Mutating a nanobody against an ASCH domain-containing protein

The target is an ASCH domain-containing protein from the Terrabacteria group.

Target sequence: MKVLTLKQPWASLVANGYKVYEFRSWKTKYRGEILIHAGCGVDKEWLEKVKDYGIDFPKKKILCKVVLEDCIEIDDKLNKEILKLDKNVYGEKIRDGYAWKLGKVTKLEIEEKVNGQLGIWNYDVDK

Starting nanobody, numbered sequentially rather than by an antibody scheme: QVQLQESGGGLVQPGGSLRLSCAASGTDFDSYIVGWYRQAPGKERELVASIGPGDILIYAESVEGRFTISRDNVKNTLYLQMNSLKPEDTAMYYCRDPESKSWGQGTQVTVSS

All structures and binding changes described here are computed predictions, not experimental observations.

1. What happens with I to K at position 56 and L to K at position 57, both in the binder's CDR2? In the starting design, I56 rests against target G17, V20 and G103, while L57 makes a backbone hydrogen bond with target V105. Predicted affinity decreases sharply, and the start remains the running best. The model cannot place this candidate reliably. The lysines may suit neither the nonpolar patch nor the target's nearby lysines, but their effects cannot be separated.

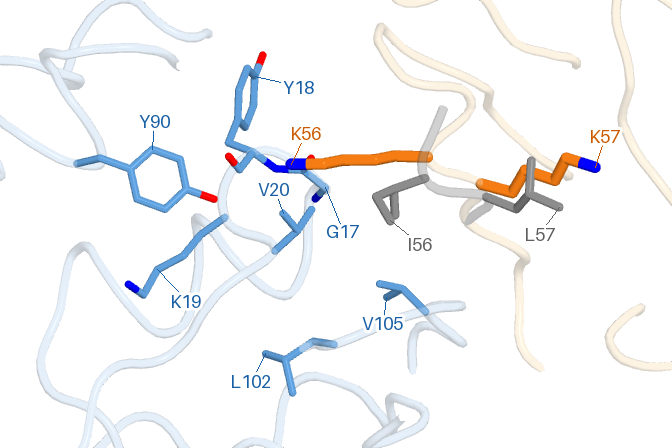
I to K at position 56 and L to K at position 57, overlaid on the earlier pose, with old side chains gray, new ones orange and target residues, including G17, V20 and V105, blue. Dashes in these pictures mark polar contacts in a single prediction; the discussion ignores those that don't recur across predictions.

2. How does I to E at position 58 fare? This CDR2 isoleucine lies against target N16, V105 and K107. The candidate is a far poorer predicted binder. No dependable pose emerges, but a plausible cause is the cost of burying a charge where a hydrophobic side chain sat.

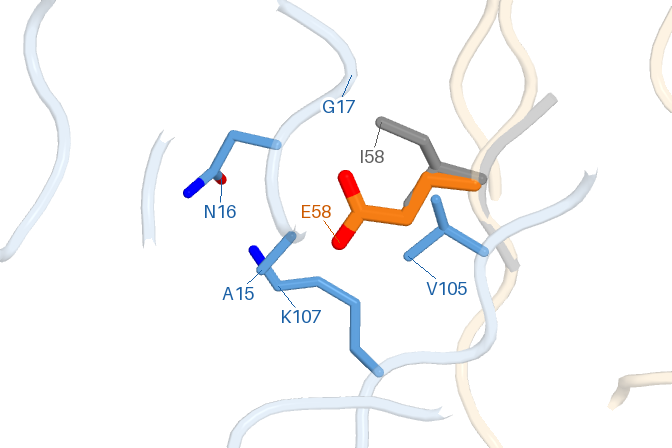
I to E at position 58, overlaid on the earlier pose near target N16, V105 and K107.

3. What about L to A at position 57 with I to L at position 58? Binder L57 pairs with the backbone of target V105, and I58 touches target N16, V105 and K107. The predicted effect is strongly negative. The binding geometry is uncertain. Alanine may hold the paired backbone less well, or leucine may fit differently from isoleucine.

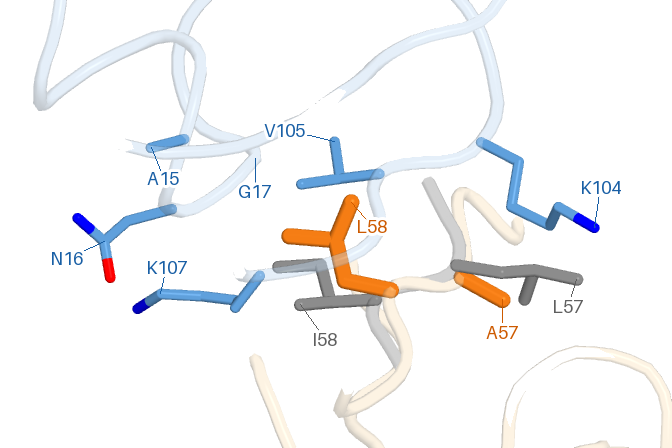
L to A at position 57 and I to L at position 58, overlaid on the earlier pose near target N16, V105 and K107.

4. What does I to Y at position 33 do? In CDR1, I33 contacts target Y18. Predicted affinity is essentially unchanged, and the mutation is not kept. The tyrosine touches target N16 and Y18 and hydrogen bonds to the N16 backbone. That bond may only repay the cost of taking polar groups out of water.

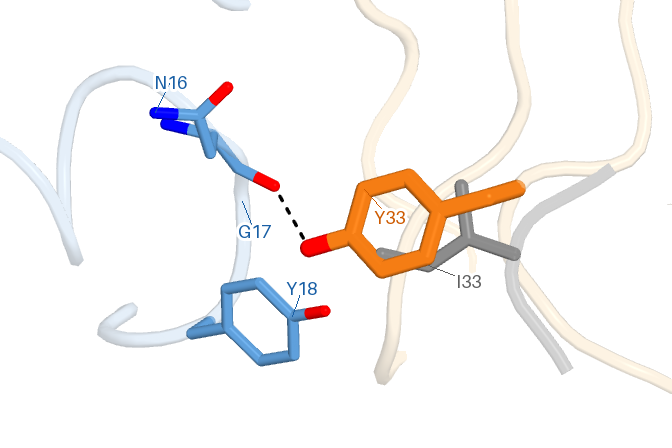
I to Y at position 33, beside target N16, G17 and Y18.

5. What follows from I to T at position 56 with I to L at position 58? Binder I56 covers target G17, V20 and G103, and I58 meets target N16, V105 and K107. By the model, this candidate is less likely to bind than the running best. Its placement is too uncertain to assign contacts. Added polarity at 56 or altered branching at 58 could be responsible.

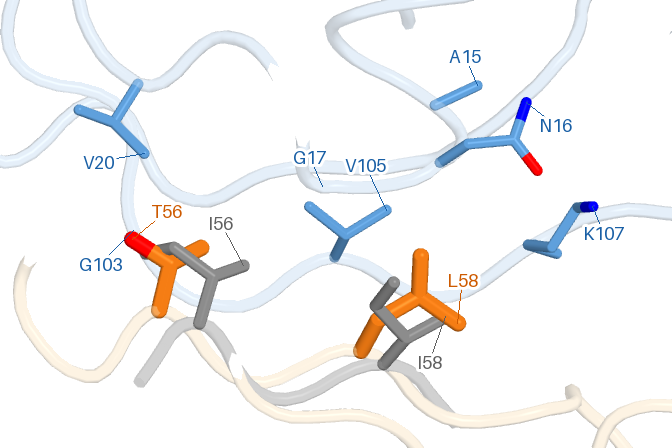
I to T at position 56 and I to L at position 58, with target G17, V20, V105 and K107.

6. How do G to L at position 54 and I to V at position 56 compare with the start? In the binder's CDR2, G54 has no lasting target contact, while I56 touches target G17, V20 and G103. Predicted affinity increases greatly, and this candidate becomes the running best. L54 and V56 both settle against target V20. The leucine probably adds hydrophobic contact while valine keeps position 56 nonpolar, though neither mutation can be credited alone.

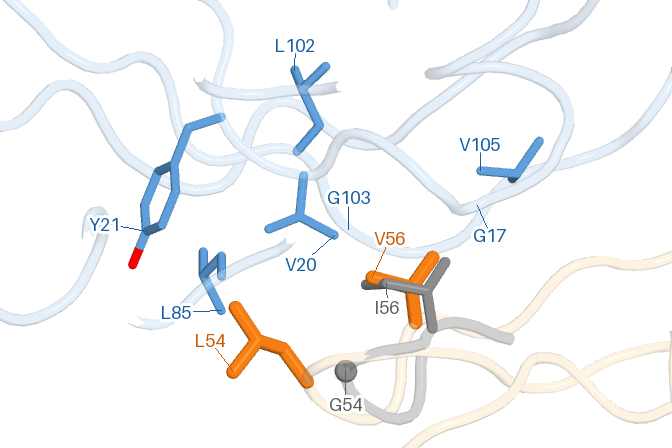
G to L at position 54 and I to V at position 56, with target G17, V20, L85 and G103.

7. What is the effect of Y to T at position 59? This CDR2 tyrosine leans on target K104, and its backbone hydrogen bonds with those of target V105 and K107. The candidate is inferior to the running best by the score. Threonine keeps the backbone bonds but loses the K104 contact. Binder E64 gains a salt bridge with target K65 and a hydrogen bond to target T106, while binder E46 comes near the like-charged target E109. Lost packing and repulsion may outweigh the gains.

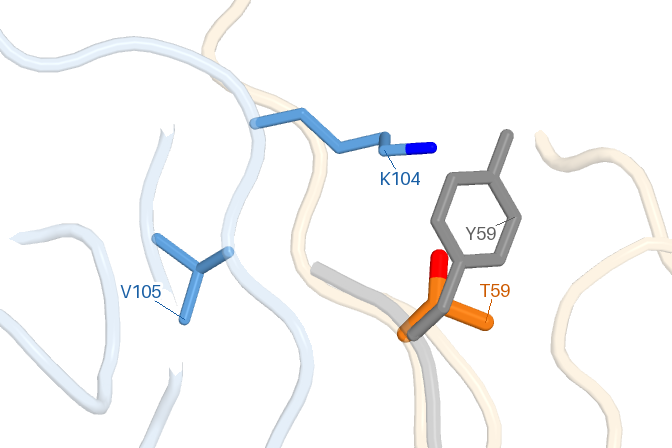
Y to T at position 59, beside target K104 and V105.

8. And Y to W at position 59? The tyrosine being replaced lies along target K104 and pairs with the backbone at target V105 and K107. Predicted affinity decreases steeply. Tryptophan preserves these interactions, binder L47 reaches target K107, and binder E64 again engages target K65 and T106. The contacts do not explain the loss.

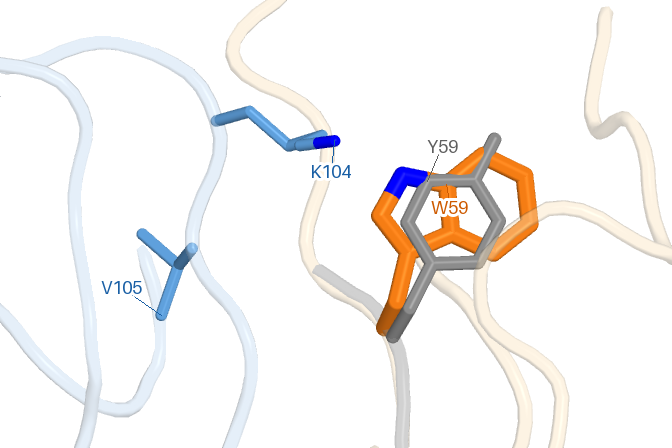
Y to W at position 59, beside target K104 and V105.

9. What comes of I to Q at position 33 with L to I at position 57? Binder I33 touches target Y18, and L57 is bonded through its backbone to target V105. The result is a much poorer predicted binder. With no trustworthy pose, the cause could be polarity at 33, branching close to the backbone at 57, or both.

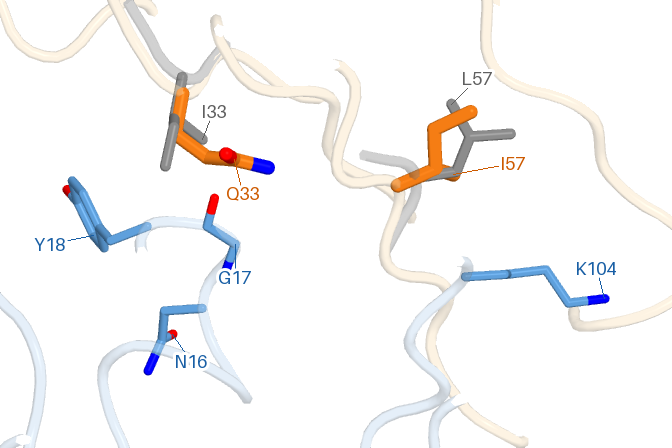
I to Q at position 33 and L to I at position 57, overlaid on the earlier pose near target Y18 and K104.

10. How does the binder respond to I to N at position 33 with L to P at position 54? I33 sits against target Y18, and L54 against target V20. The predicted effect is large and negative. Asparagine hydrogen bonds to Y18, and proline only grazes V20. The new bond probably cannot make up for reduced hydrophobic packing, and proline may also constrain the loop.

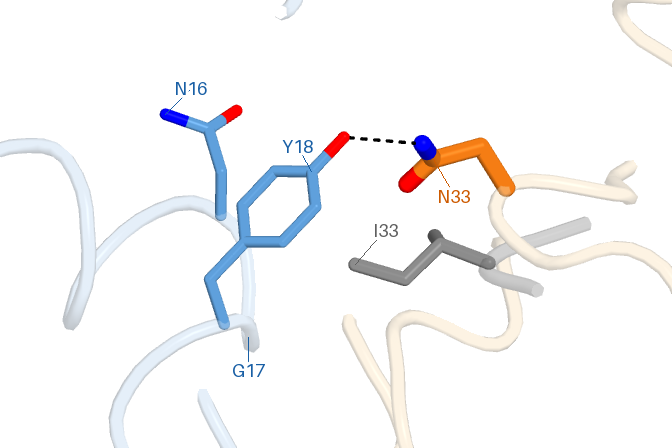
I to N at position 33, with target N16, G17 and Y18.

11. What does L to I at position 57 do alone? The leucine's link to the target is its backbone hydrogen bond with V105. By the model, the candidate is far less likely to bind. Isoleucine retains that bond, but binder framework residue E61 loses its backbone bond with target K107. The changed branching may disturb the alignment of this stretch, which could also account for candidate 9.

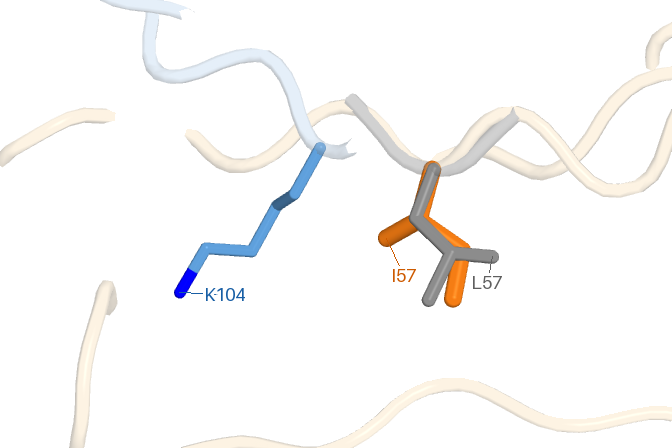
L to I at position 57, beside target K104.

12. Where does Y to K at position 59 lead? The tyrosine contacts target K104 and bonds to the backbone of target V105 and K107. This candidate is greatly inferior by the score. The model finds no convincing arrangement for it. A positive charge near K104 and K107 may be repelled.

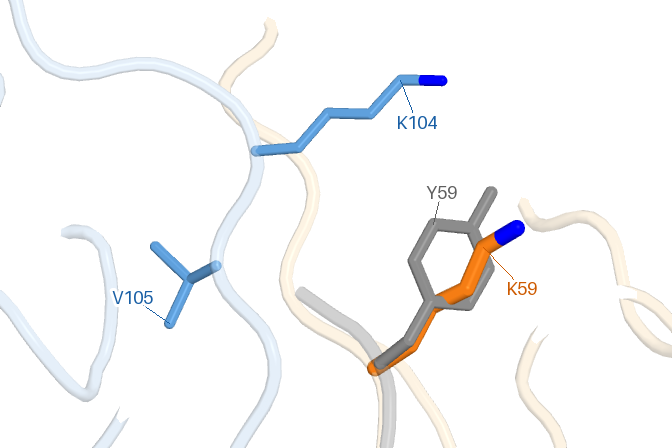
Y to K at position 59, beside target K104 and V105.

13. What if L to Y at position 57 accompanies Y to G at position 59? Both original residues pair with the backbone of target V105, and Y59 also bonds to target K107 and touches target K104. Predicted affinity decreases greatly. The backbone bonds persist, and Y57 takes over contact with K104. Binder L47 meets target K107, while binder E64 forms a salt bridge with target K65 and trades packing against target T106 for a hydrogen bond. Glycine may loosen the segment, or position 57 may need leucine's shape.

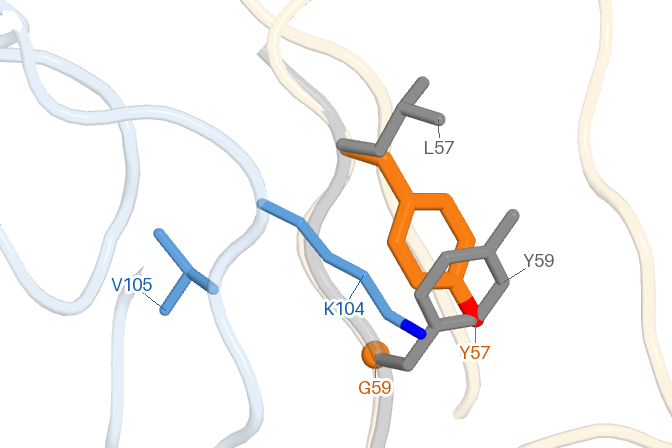
L to Y at position 57 and Y to G at position 59, with target K104 and V105.

14. How does Y to H at position 59 turn out? The tyrosine rests on target K104, alongside its backbone bonds to target V105 and K107. The predicted effect is negative. Histidine keeps the bonds but gives up K104, while binder E64 gains links to target K65 and T106. Since tryptophan retains the K104 contact and still fares poorly, tyrosine's particular size and shape seem to matter.

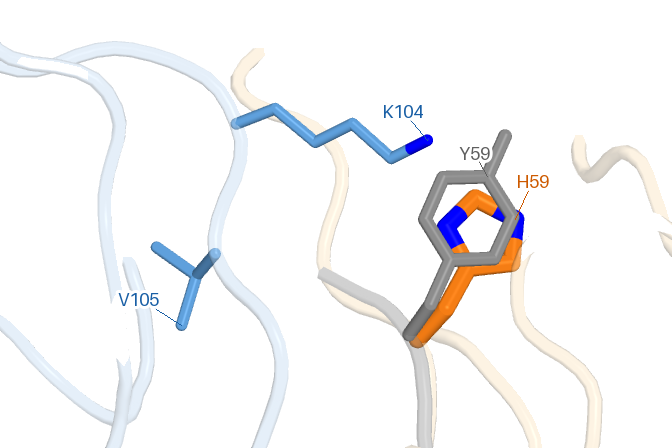
Y to H at position 59, beside target K104 and V105.

15. What about P to R at position 53? This CDR2 proline only brushes target G17 and V20. The candidate is a better predicted binder and becomes the running best. R53 lies against target Y18 and forms a backbone hydrogen bond with target G17, while binder L54 now reaches target L85. Replacing proline frees the backbone and supplies an amide hydrogen, which may let the loop sit more closely on the target.

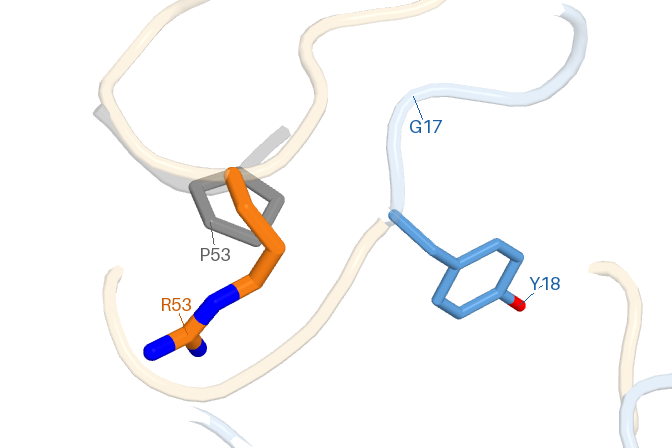
P to R at position 53, with target G17 and Y18.

16. What changes with G to A at position 52? This CDR2 glycine makes only glancing contact with target G17. Predicted affinity decreases relative to the running best. Alanine presses on G17, but binder R53 loses its backbone bond to that residue and binder I58 loses contact with it too. The added methyl group probably acts as a wedge.

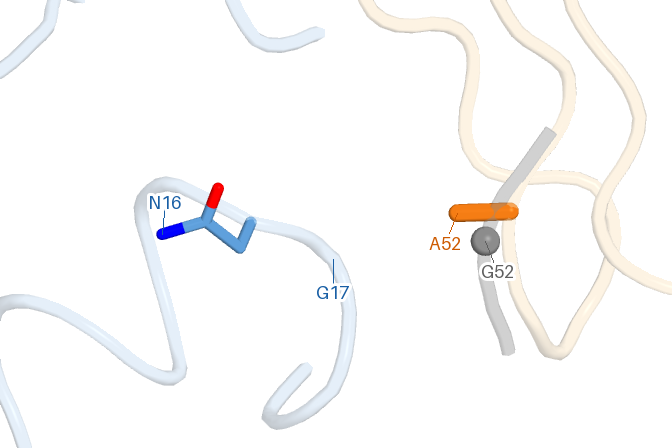
G to A at position 52, with target N16 and G17.

17. How do R to F at position 53 and P to D at position 98 fare together? Binder R53 bonds to target G17 and touches target Y18, while P98 in CDR3 skims the target's Y18, Y53 and G54. The candidate is inferior by the score. Phenylalanine keeps the G17 bond and Y18 contact and also meets target D86, and D98 hydrogen bonds to Y18. The contacts offer no clear explanation, although arginine may suit the acidic D86 better, or aspartate may be costly to bury.

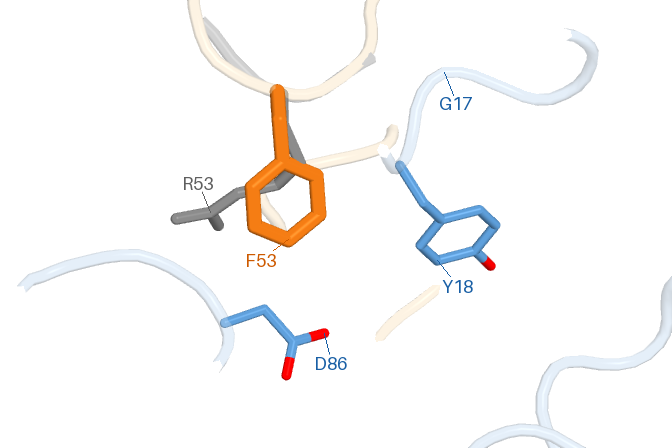
R to F at position 53, with target G17, Y18 and D86.

18. What results from G to A at position 52 with R to F at position 53? Binder G52 scarcely meets target G17, while R53 bonds to that residue's backbone and rests on target Y18. The candidate is much less likely to bind, by the model. A52 touches G17 and F53 touches Y18, but the pose moves and the G17 backbone bond disappears. Binder I58 also parts from G17, and binder E61 from target T106. The losses at G17 echo candidate 16, suggesting that alanine again crowds the site.

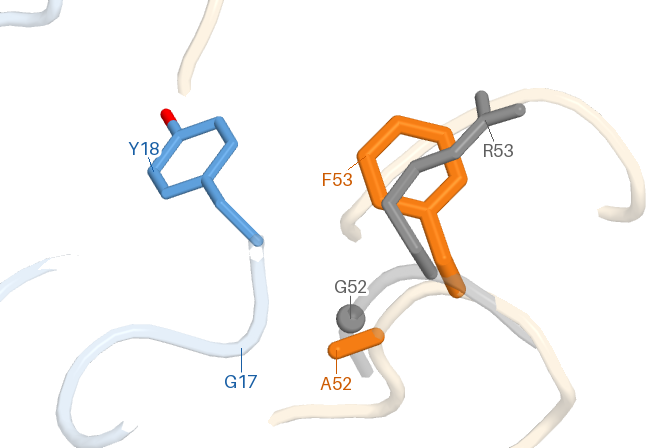
G to A at position 52 and R to F at position 53, with target G17 and Y18.

The best design overall is candidate 15, which carries P to R at position 53, G to L at position 54 and I to V at position 56. It is a far better predicted binder than the start, and its interface is modelled with moderate confidence.

Final sequence: QVQLQESGGGLVQPGGSLRLSCAASGTDFDSYIVGWYRQAPGKERELVASIGRLDVLIYAESVEGRFTISRDNVKNTLYLQMNSLKPEDTAMYYCRDPESKSWGQGTQVTVSS

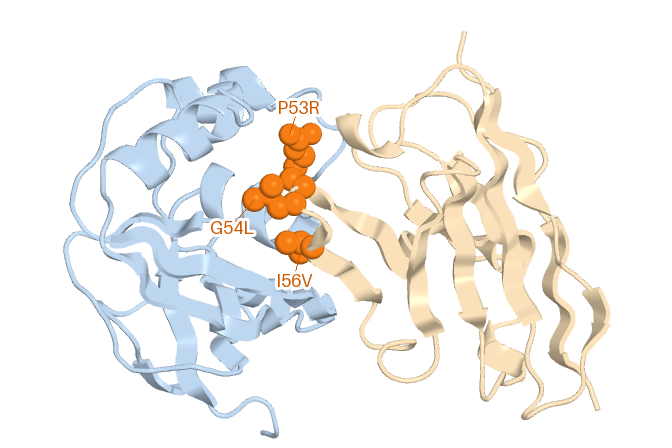
The whole final complex, with the target pale blue, the binder pale orange and the side chains that differ from the start as orange spheres.

What does this target want from a binder? The predictions favor backbone pairing of binder positions 57, 59 and 61 with the target strand at V105 and K107. Side chains matter along this stretch too: leucine is preferred at 57, isoleucine at 58 against target G17, V105 and K107, and tyrosine at 59 against target K104. In the framework, E61 touches target T106 and L108, and E64 forms a salt bridge with target K104, though neither is tested by mutation.

Beside that strand, the predictions favor a close fit to the target loop from G17 to V20. That means glycine at binder position 52, arginine at 53 with its backbone bonded to target G17, and nonpolar leucine and valine at 54 and 56 around target V20. Position 33 accepts isoleucine or tyrosine against target Y18.

The predictions disfavor added bulk at 52, a negative charge at 58, isoleucine at 57 and every replacement tried at 59, as well as lysines placed together at 56 and 57. Extra polar contacts are no guarantee of higher predicted affinity, since several candidates gain them and still fall behind.